# A nanobody against a Morganellaceae DUF262 protein

The starting design was a 123-residue nanobody (VHH) modelled against a DUF262 domain-containing protein from Morganellaceae, possibly a single domain of it.

Target: MKLAYPRTKENYTLKVLRLYALTEIFVTPPVVTGDIYTVDLALLHIMTPNNHFKDESKIASLKHSYTHGEKVSPLLVSVVIVDGLPKLAVMDGFQRYCALMEIVAEGGQIEGVDVKEA

Starting binder: QVQLQESGGGLVQAGGSLRLSCAASERTISRLTVGWFRQAPGREREFLAQIRSRDGSTYYAESVKDRTTISRDNAKNTVYLEMNNLNADDTGIYFCAAVYGVSFTNDKGYHYWGQGTQVTVSS

Predicted starting complex, target first:
């Protein structure tokens, strides 16, 4: 049976998406602490990649923080529908996203990403 | 700062088993991906096994996976490596290594290292 997803942003929240958390949407179940969700990196989406500036020194500092247990702020996200599937559009945290992607490019597997609703 | 200490090395007869321990200095083992590596004389350091922080899942190098077990005891803040059916090629220095929040199979991804423990396999 196919799950029907509303097509507007106002019909989706992280709480609603968790309630629809079928195995095909979440590979690893999200961890929730207050308003912070720990989700798979693959669920994140960059809506306008050409409009973002990379800060290489900040990205390097964030990579260090992620791999040394230092606190990194959750990314701010909104649920959007891309090609019929829900994704978490990054509203704030592009440098953090880039840092995580560089870790992956170096052969790492990210075990979880902290996010919260924008 | 995380400090790691290996123990359990020594002289082992061929065909025997080893059980190594990696103790962390703080109550941090559950937040760390821990890997075991070894280095034989004149050889490059070799990945053996890892246990991931998030879900405790394990991954083994193909060359040793049928005789090797990695496990974690969060209450003791310790990761263990067991390896059976040892031979002379298993002689070397065994290291545990750790990193937060990610997992790697190469040594360059690991940021915290123990001093190593010598394992010598005699015939």
């Amino acid at each position: 049976m196919k799950l029907a997803y509303p097509r507007t942003k106002e019909n989706y929240t992280l709480k609603v998406l968790r309630l629809y958390a079928l195995t095909e949407i979440f590979v690893t179940p999200p961890v929730v602490t207050g308003d912070i969700y720990t989700v798979d990196l693959a669920l994140l989406h960059i809506m306008t990649p050409n409009n973002h500036f990379k800060d290489e020194s900040k990205i390097a500092s964030l990579k260090h923080s992620y791999t040394h247990g230092e606190k990194v702020s959750p990314l701010l996200v909104s649920v959007v529908i891309v090609d019929g599937l829900p994704k978490l559009a990054v509203m704030d945290g592009f440098q953090r996203y880039c840092a995580l992607m560089e870790i992956v490019a170096e052969g790492g597997q990210i075990e979880g990403v902290d996010v919260k609703e924008a | 700062q995380v400090q790691l200490q290996e123990s359990g090395g020594g002289l082992v007869q061929a065909g025997g088993s080893l059980r190594l321990s990696c103790a962390a200095s703080e109550r941090t083992i559950s937040r760390l991906t821990v890997g075991w590596f070894r280095q034989a004389p004149g050889r490059e350091r070799e990945f053996l096994a890892q246990i991931r922080s998030r879900d405790g899942s394990t991954y083994y190098a193909e060359s040793v996976k049928d005789r090797t077990t990695i496990s974690r005891d969060n209450a003791k803040n310790t990761v263990y490596l067991e390896m059976n059916n040892l031979n002379a090629d298993d002689t070397g220095i065994y290291f545990c290594a750790a990193v937060y929040g990610v997992s790697f199979t190469n040594d360059k991804g690991y940021h915290y290292w123990g001093q190593g423990t010598q394992v010598t396999v005699s015939s």

Numbering is sequential along each chain and follows no antibody scheme. Nothing here was made or assayed, so all structures and binding effects are predictions.

The binder's CDR3 lay between two target segments, forming backbone hydrogen bonds with T67 at a helix end and with Q109 and E111 in a loop. CDR1 and CDR2 also converged on the target's E111, and the binder's R54 formed a salt bridge with target D40. Each variant was compared with the parent, the best design up to that point.

## V99A + S103T

In the binder's CDR3, V99 rested against target T67, and S103 paired its backbone with target Q109. Predicted binding was reduced, and the parent stayed. The variant could not be placed reliably. Alanine may have covered T67 poorly, or the branched threonine may have disturbed the backbone pairing.

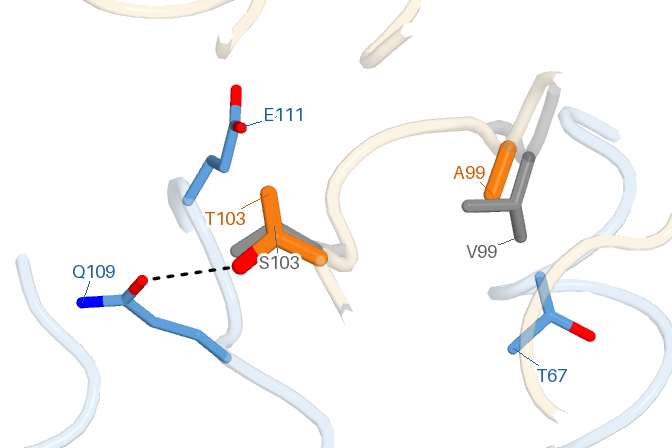
S103T and V99A near target T67, Q109 and E111, with old side chains gray, new ones orange and target residues blue. Only one of the repeated predictions is pictured each time, with dashes for its possible hydrogen bonds; a bond that most other predictions lack is treated as absent in the text.

## V99R + Y100T

The binder's V99 touched target T67, while its neighbour Y100 lay over T67, H68 and G69 and paired its backbone with T67. The variant underperformed in silico and was dropped. Its position was uncertain, perhaps because a long charged chain and a small polar one replaced a compact, largely nonpolar surface.

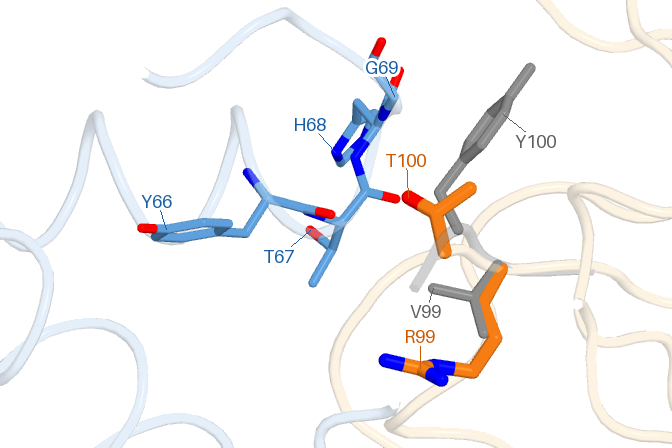
Y100T and V99R, laid onto the parent's pose, with target Y66, T67, H68 and G69.

## R54Q + V102K

The binder's R54, in CDR2, contacted target T28, E111 and G112 besides bridging to D40; its V102 sat against target T67, I103 and I110. The swaps gave a predicted loss and were not kept. No dependable pose emerged. Glutamine cannot form a salt bridge, and lysine brings charge to a hydrophobic patch, so either could have been responsible.

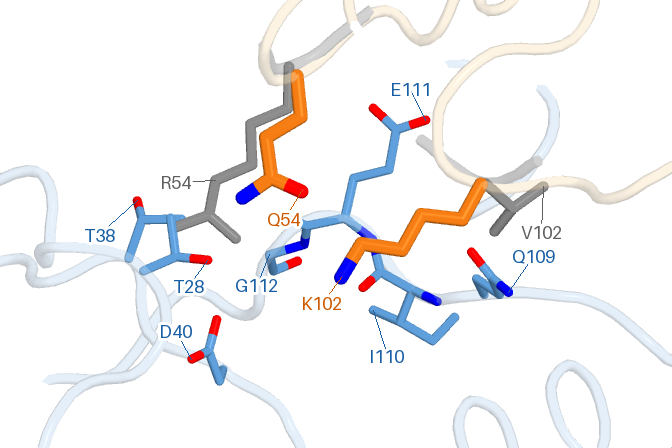
V102K and R54Q, laid onto the parent's pose, with target T28, D40, I110, E111 and nearby residues.

## Y100G + Y112P

The binder's Y100 covered target T67 to G69, and its Y112, at the end of CDR3, only grazed target H68. Predicted binding was reduced, leaving the parent in place. The complex was poorly defined. Glycine removed a contacting ring and proline restricts the backbone, either of which might have unsettled CDR3.

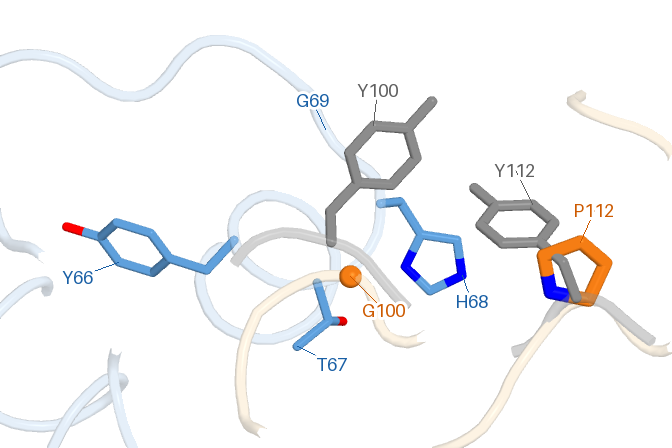
Y100G and Y112P, laid onto the parent's pose, with target Y66, T67, H68 and G69.

## T33N + Y100T + G101Y + H111S

The binder's T33, in CDR1, and the backbone of G101 hydrogen-bonded to target E111. Its Y100 and H111 both bonded to target T67 and leaned on H68. This combination underperformed in silico and was discarded. It had no trustworthy placement, and with both target segments affected, no single swap could be blamed.

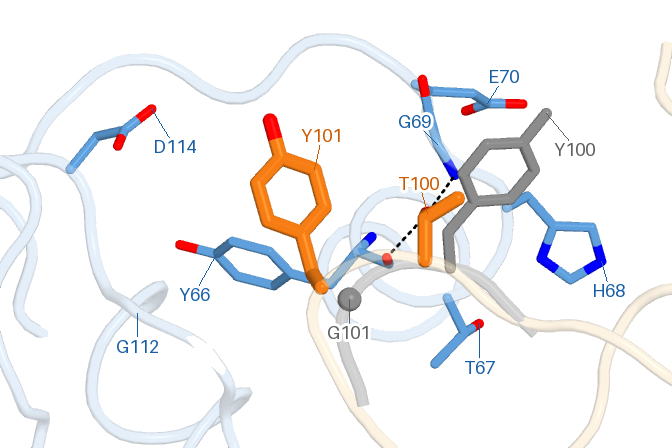
Y100T and G101Y with target Y66 through E70, G112 and D114.

## V102L

The binder's V102 touched target T67, I103 and I110. Lengthening it to leucine brought a predicted loss, so valine stayed. No reliable contacts were available to explain this. Since the side chain remained hydrophobic, leucine's shape may have fitted poorly in this parent's arrangement.

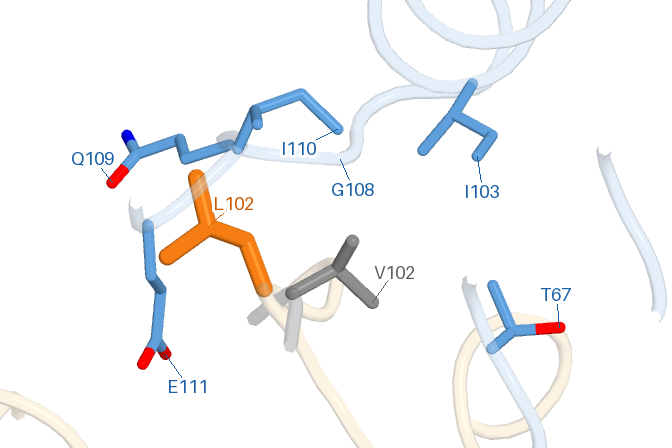
V102L, laid onto the parent's pose, with target T67, I103 and G108 through E111.

## Y100S + F104V

The binder's Y100 lay along target T67 to G69, and its F104 against target G107 and G108. Predicted binding was reduced, and neither swap was retained. The model did not settle on a pose. Glycines expose flat backbone that rings can cover, which serine and valine probably did less well.

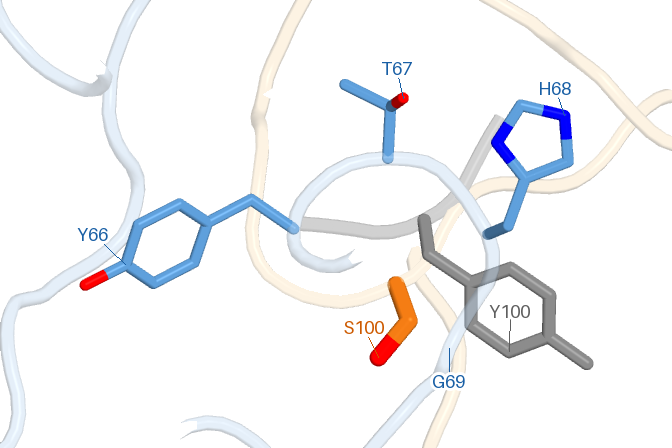
Y100S with target Y66, T67, H68 and G69.

## R31L + R54Y

The binder's R31, in CDR1, hydrogen-bonded to the backbone of target G69, while R54 engaged target D40 and E111. The result was a predicted loss, and the parent was kept. The binder's location was unresolved. Removing both positive charges plausibly weakened its attraction to this acidic region.

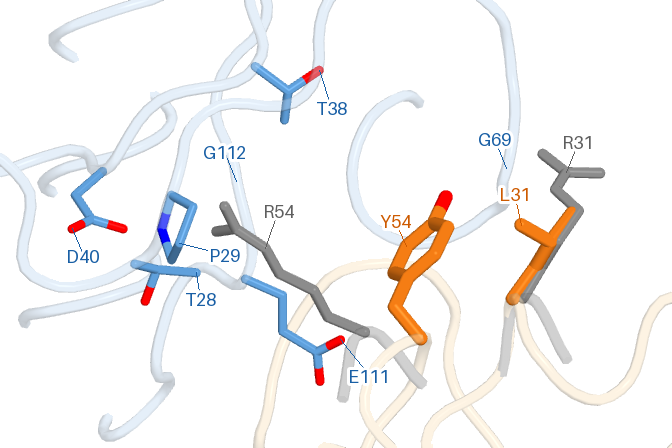
R54Y and R31L, laid onto the parent's pose, with target T28, D40, G69, E111 and nearby residues.

## Y100F + Y112F

The binder's Y100 covered target T67 to G69, and Y112 brushed target H68. Without these two hydroxyls, the variant outperformed in silico and became the parent. F100 preserved the tyrosine's contacts and F112 made fuller contact with H68, although the binder's H111 lost its hydrogen bond to target T67. Less polar rings may have been easier to bury, but the swaps were not tested separately.

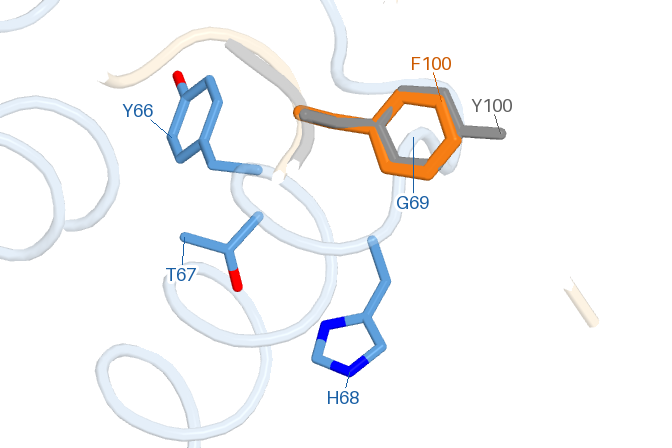
Y100F with target Y66, T67, H68 and G69.

## G101Q

The binder's G101 paired its backbone with target E111. Glutamine improved predicted binding and was carried forward. Q101 kept that pairing, touched target Y66 and hydrogen-bonded to the backbone of target G112. Around target E111, the binder's T33, S53 and R54 each lost a hydrogen bond, S103 gained one, and the like-charged D55 drew close. The added side chain apparently filled useful space, outweighing those costs.

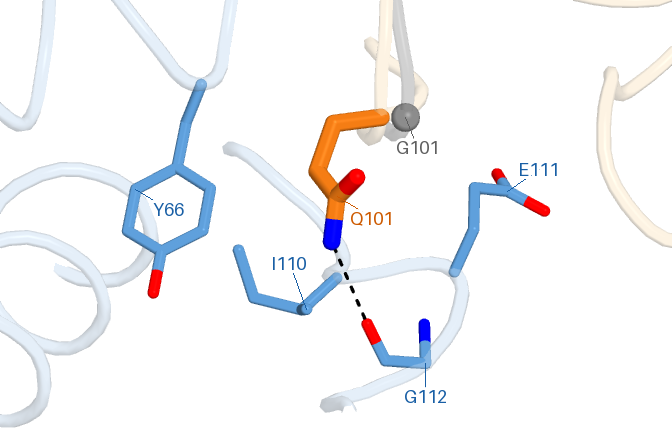
G101Q with target Y66, I110, E111 and G112.

## R52K + V102L + H111G + F112A

In this parent, the binder's R52 rested on target E111, V102 on target I103 and I110, H111 on target T67 and H68, and F112 on H68. Together the swaps produced a predicted gain, and all passed into the new parent.

The pose shifted. K52 and A112 retained their predecessors' contacts, and L102 additionally reached target Y66 and T67. G111 paired its backbone with target T67 as F100 gave up that bond. The binder's N-terminal Q1 and V2 made backbone hydrogen bonds with target E70 and H68, respectively. Its R31 lost the bond to target G69, and D55 moved away from target E111.

Smaller residues at binder positions 111 and 112 may have allowed this reseating and made room for leucine, which had been a predicted loss alone in the starting design. No individual swap could be credited.

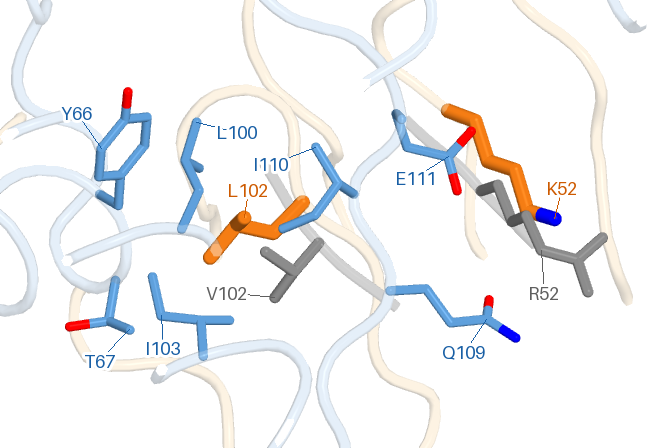
V102L and R52K with target Y66, T67, L100, I103 and Q109 through E111.

## Q101G + L102V

The binder's Q101 now bonded to target D114 and the E111 backbone, while L102 contacted target Y66, T67, I103 and I110. Restoring the starting residues greatly reduced predicted binding, so the parent stood.

G101 scarcely reached target G112, and V102 touched only target I110. The binder's R31 lost a salt bridge with target D114 and approached the like-charged target K71, while R54 and S103 lost hydrogen bonds. New contacts, from binder K52 to target E111 and binder F104 to target I103, did not compensate. The smaller pair probably left the centre of the interface underfilled.

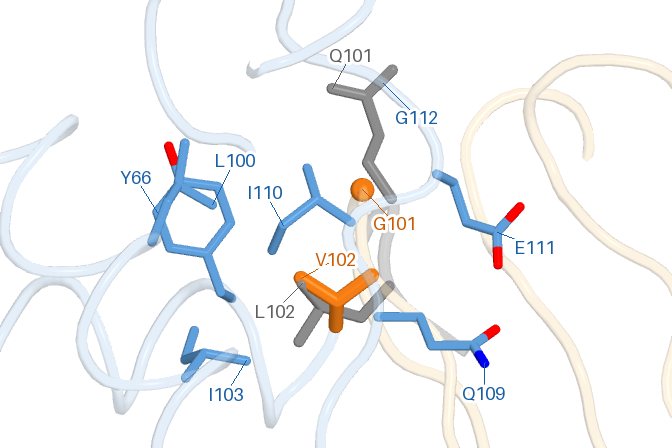
L102V and Q101G with target Y66, L100, I103 and Q109 through G112.

## R54N + G111L

The binder's R54 bridged to target D40 and hydrogen-bonded to the backbones of target T28, P29, T38 and E111; its G111 paired with target T67. A large predicted loss followed, and both swaps were rejected. No credible pose remained. Asparagine lacks arginine's reach and charge, and leucine may have crowded the close backbone approach.

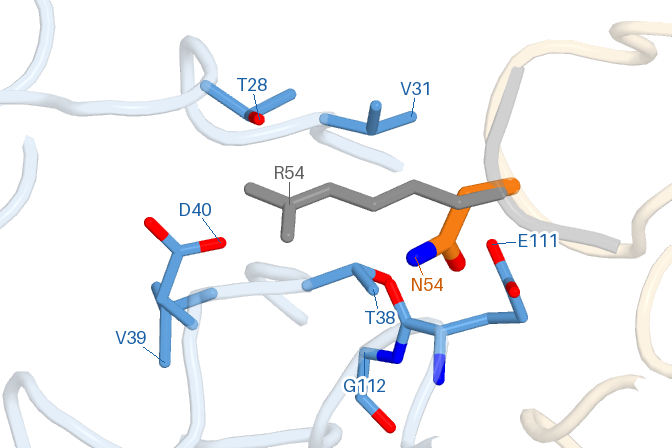
R54N, laid onto the parent's pose, with target T28, T38, D40, E111 and nearby residues.

## V99S + L102Q

The binder's V99 touched target T67, and L102 occupied the patch around target Y66, I103 and I110. The variant underperformed by a wide margin in silico and was set aside. Its placement was unreliable, plausibly because polar groups are costly to bury against nonpolar surfaces.

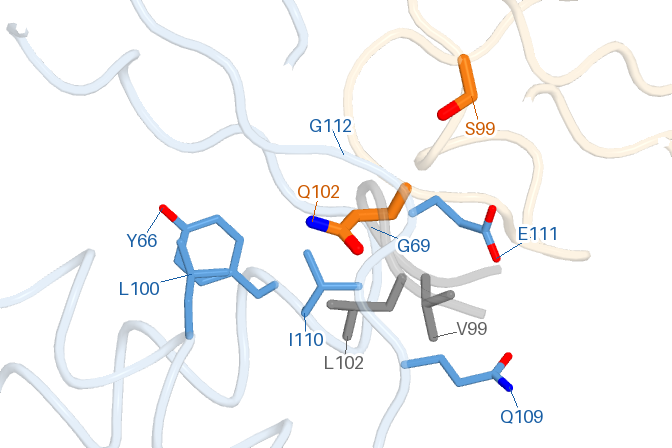
L102Q and V99S with target Y66, G69, L100 and Q109 through G112.

## Q101S + G111R

The binder's Q101 bonded to target E111 and D114, and its G111 to the backbone of target T67. Predicted binding was sharply reduced, and the parent was retained. The interface could not be modelled with confidence. Serine may have been too short to reach D114, or arginine too bulky for the shifted pose.

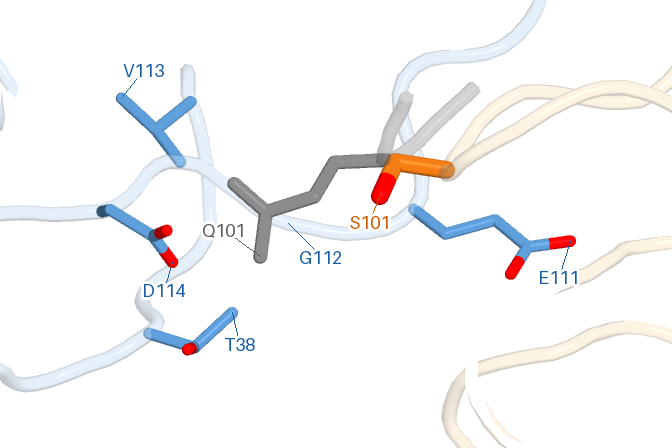
Q101S with target T38 and E111 through D114.

## The overall best design

The best design came from R52K + V102L + H111G + F112A and also carried Y100F and G101Q. Its predicted binding was greatly improved over the start, with moderate confidence in the modelled interface.

Final binder: QVQLQESGGGLVQAGGSLRLSCAASERTISRLTVGWFRQAPGREREFLAQIKSRDGSTYYAESVKDRTTISRDNAKNTVYLEMNNLNADDTGIYFCAAVFQLSFTNDKGYGAWGQGTQVTVSS

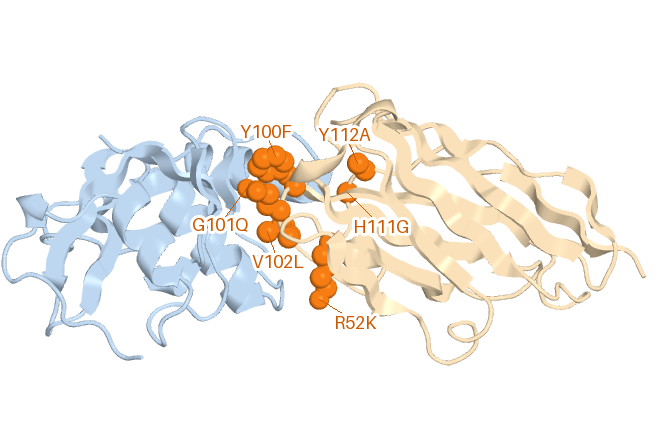
The whole final complex, with the target pale blue, the binder pale orange and side chains that differ from the start as orange spheres.

## What this target wants

The predictions favored a CDR3 that paired its backbone with both target segments, Y66 to T67 and Q109 to E111, and filled the space between them. At binder position 100 they favored an aromatic ring, which ended up against target Y66 and G69 to V72. Position 101 suited glutamine, long and polar enough to reach target G112 or D114. Position 102 suited a hydrophobic residue facing target I103 and I110, with leucine succeeding only alongside other swaps.

Around that core, the best model kept binder V99 against target T67, F104 against target G108, and arginines at 31 and 54 for target D114 and D40. Small residues at binder positions 111 and 112 accompanied the shifted pose, in which the N-terminus joined the interface.

The predictions argued against polar or charged residues at binder positions 99 and 102, losing the ring at 100, replacing R54, and, after the shift, shortening Q101 or enlarging G111. Those warnings all came from combined swaps, so each is less certain individually.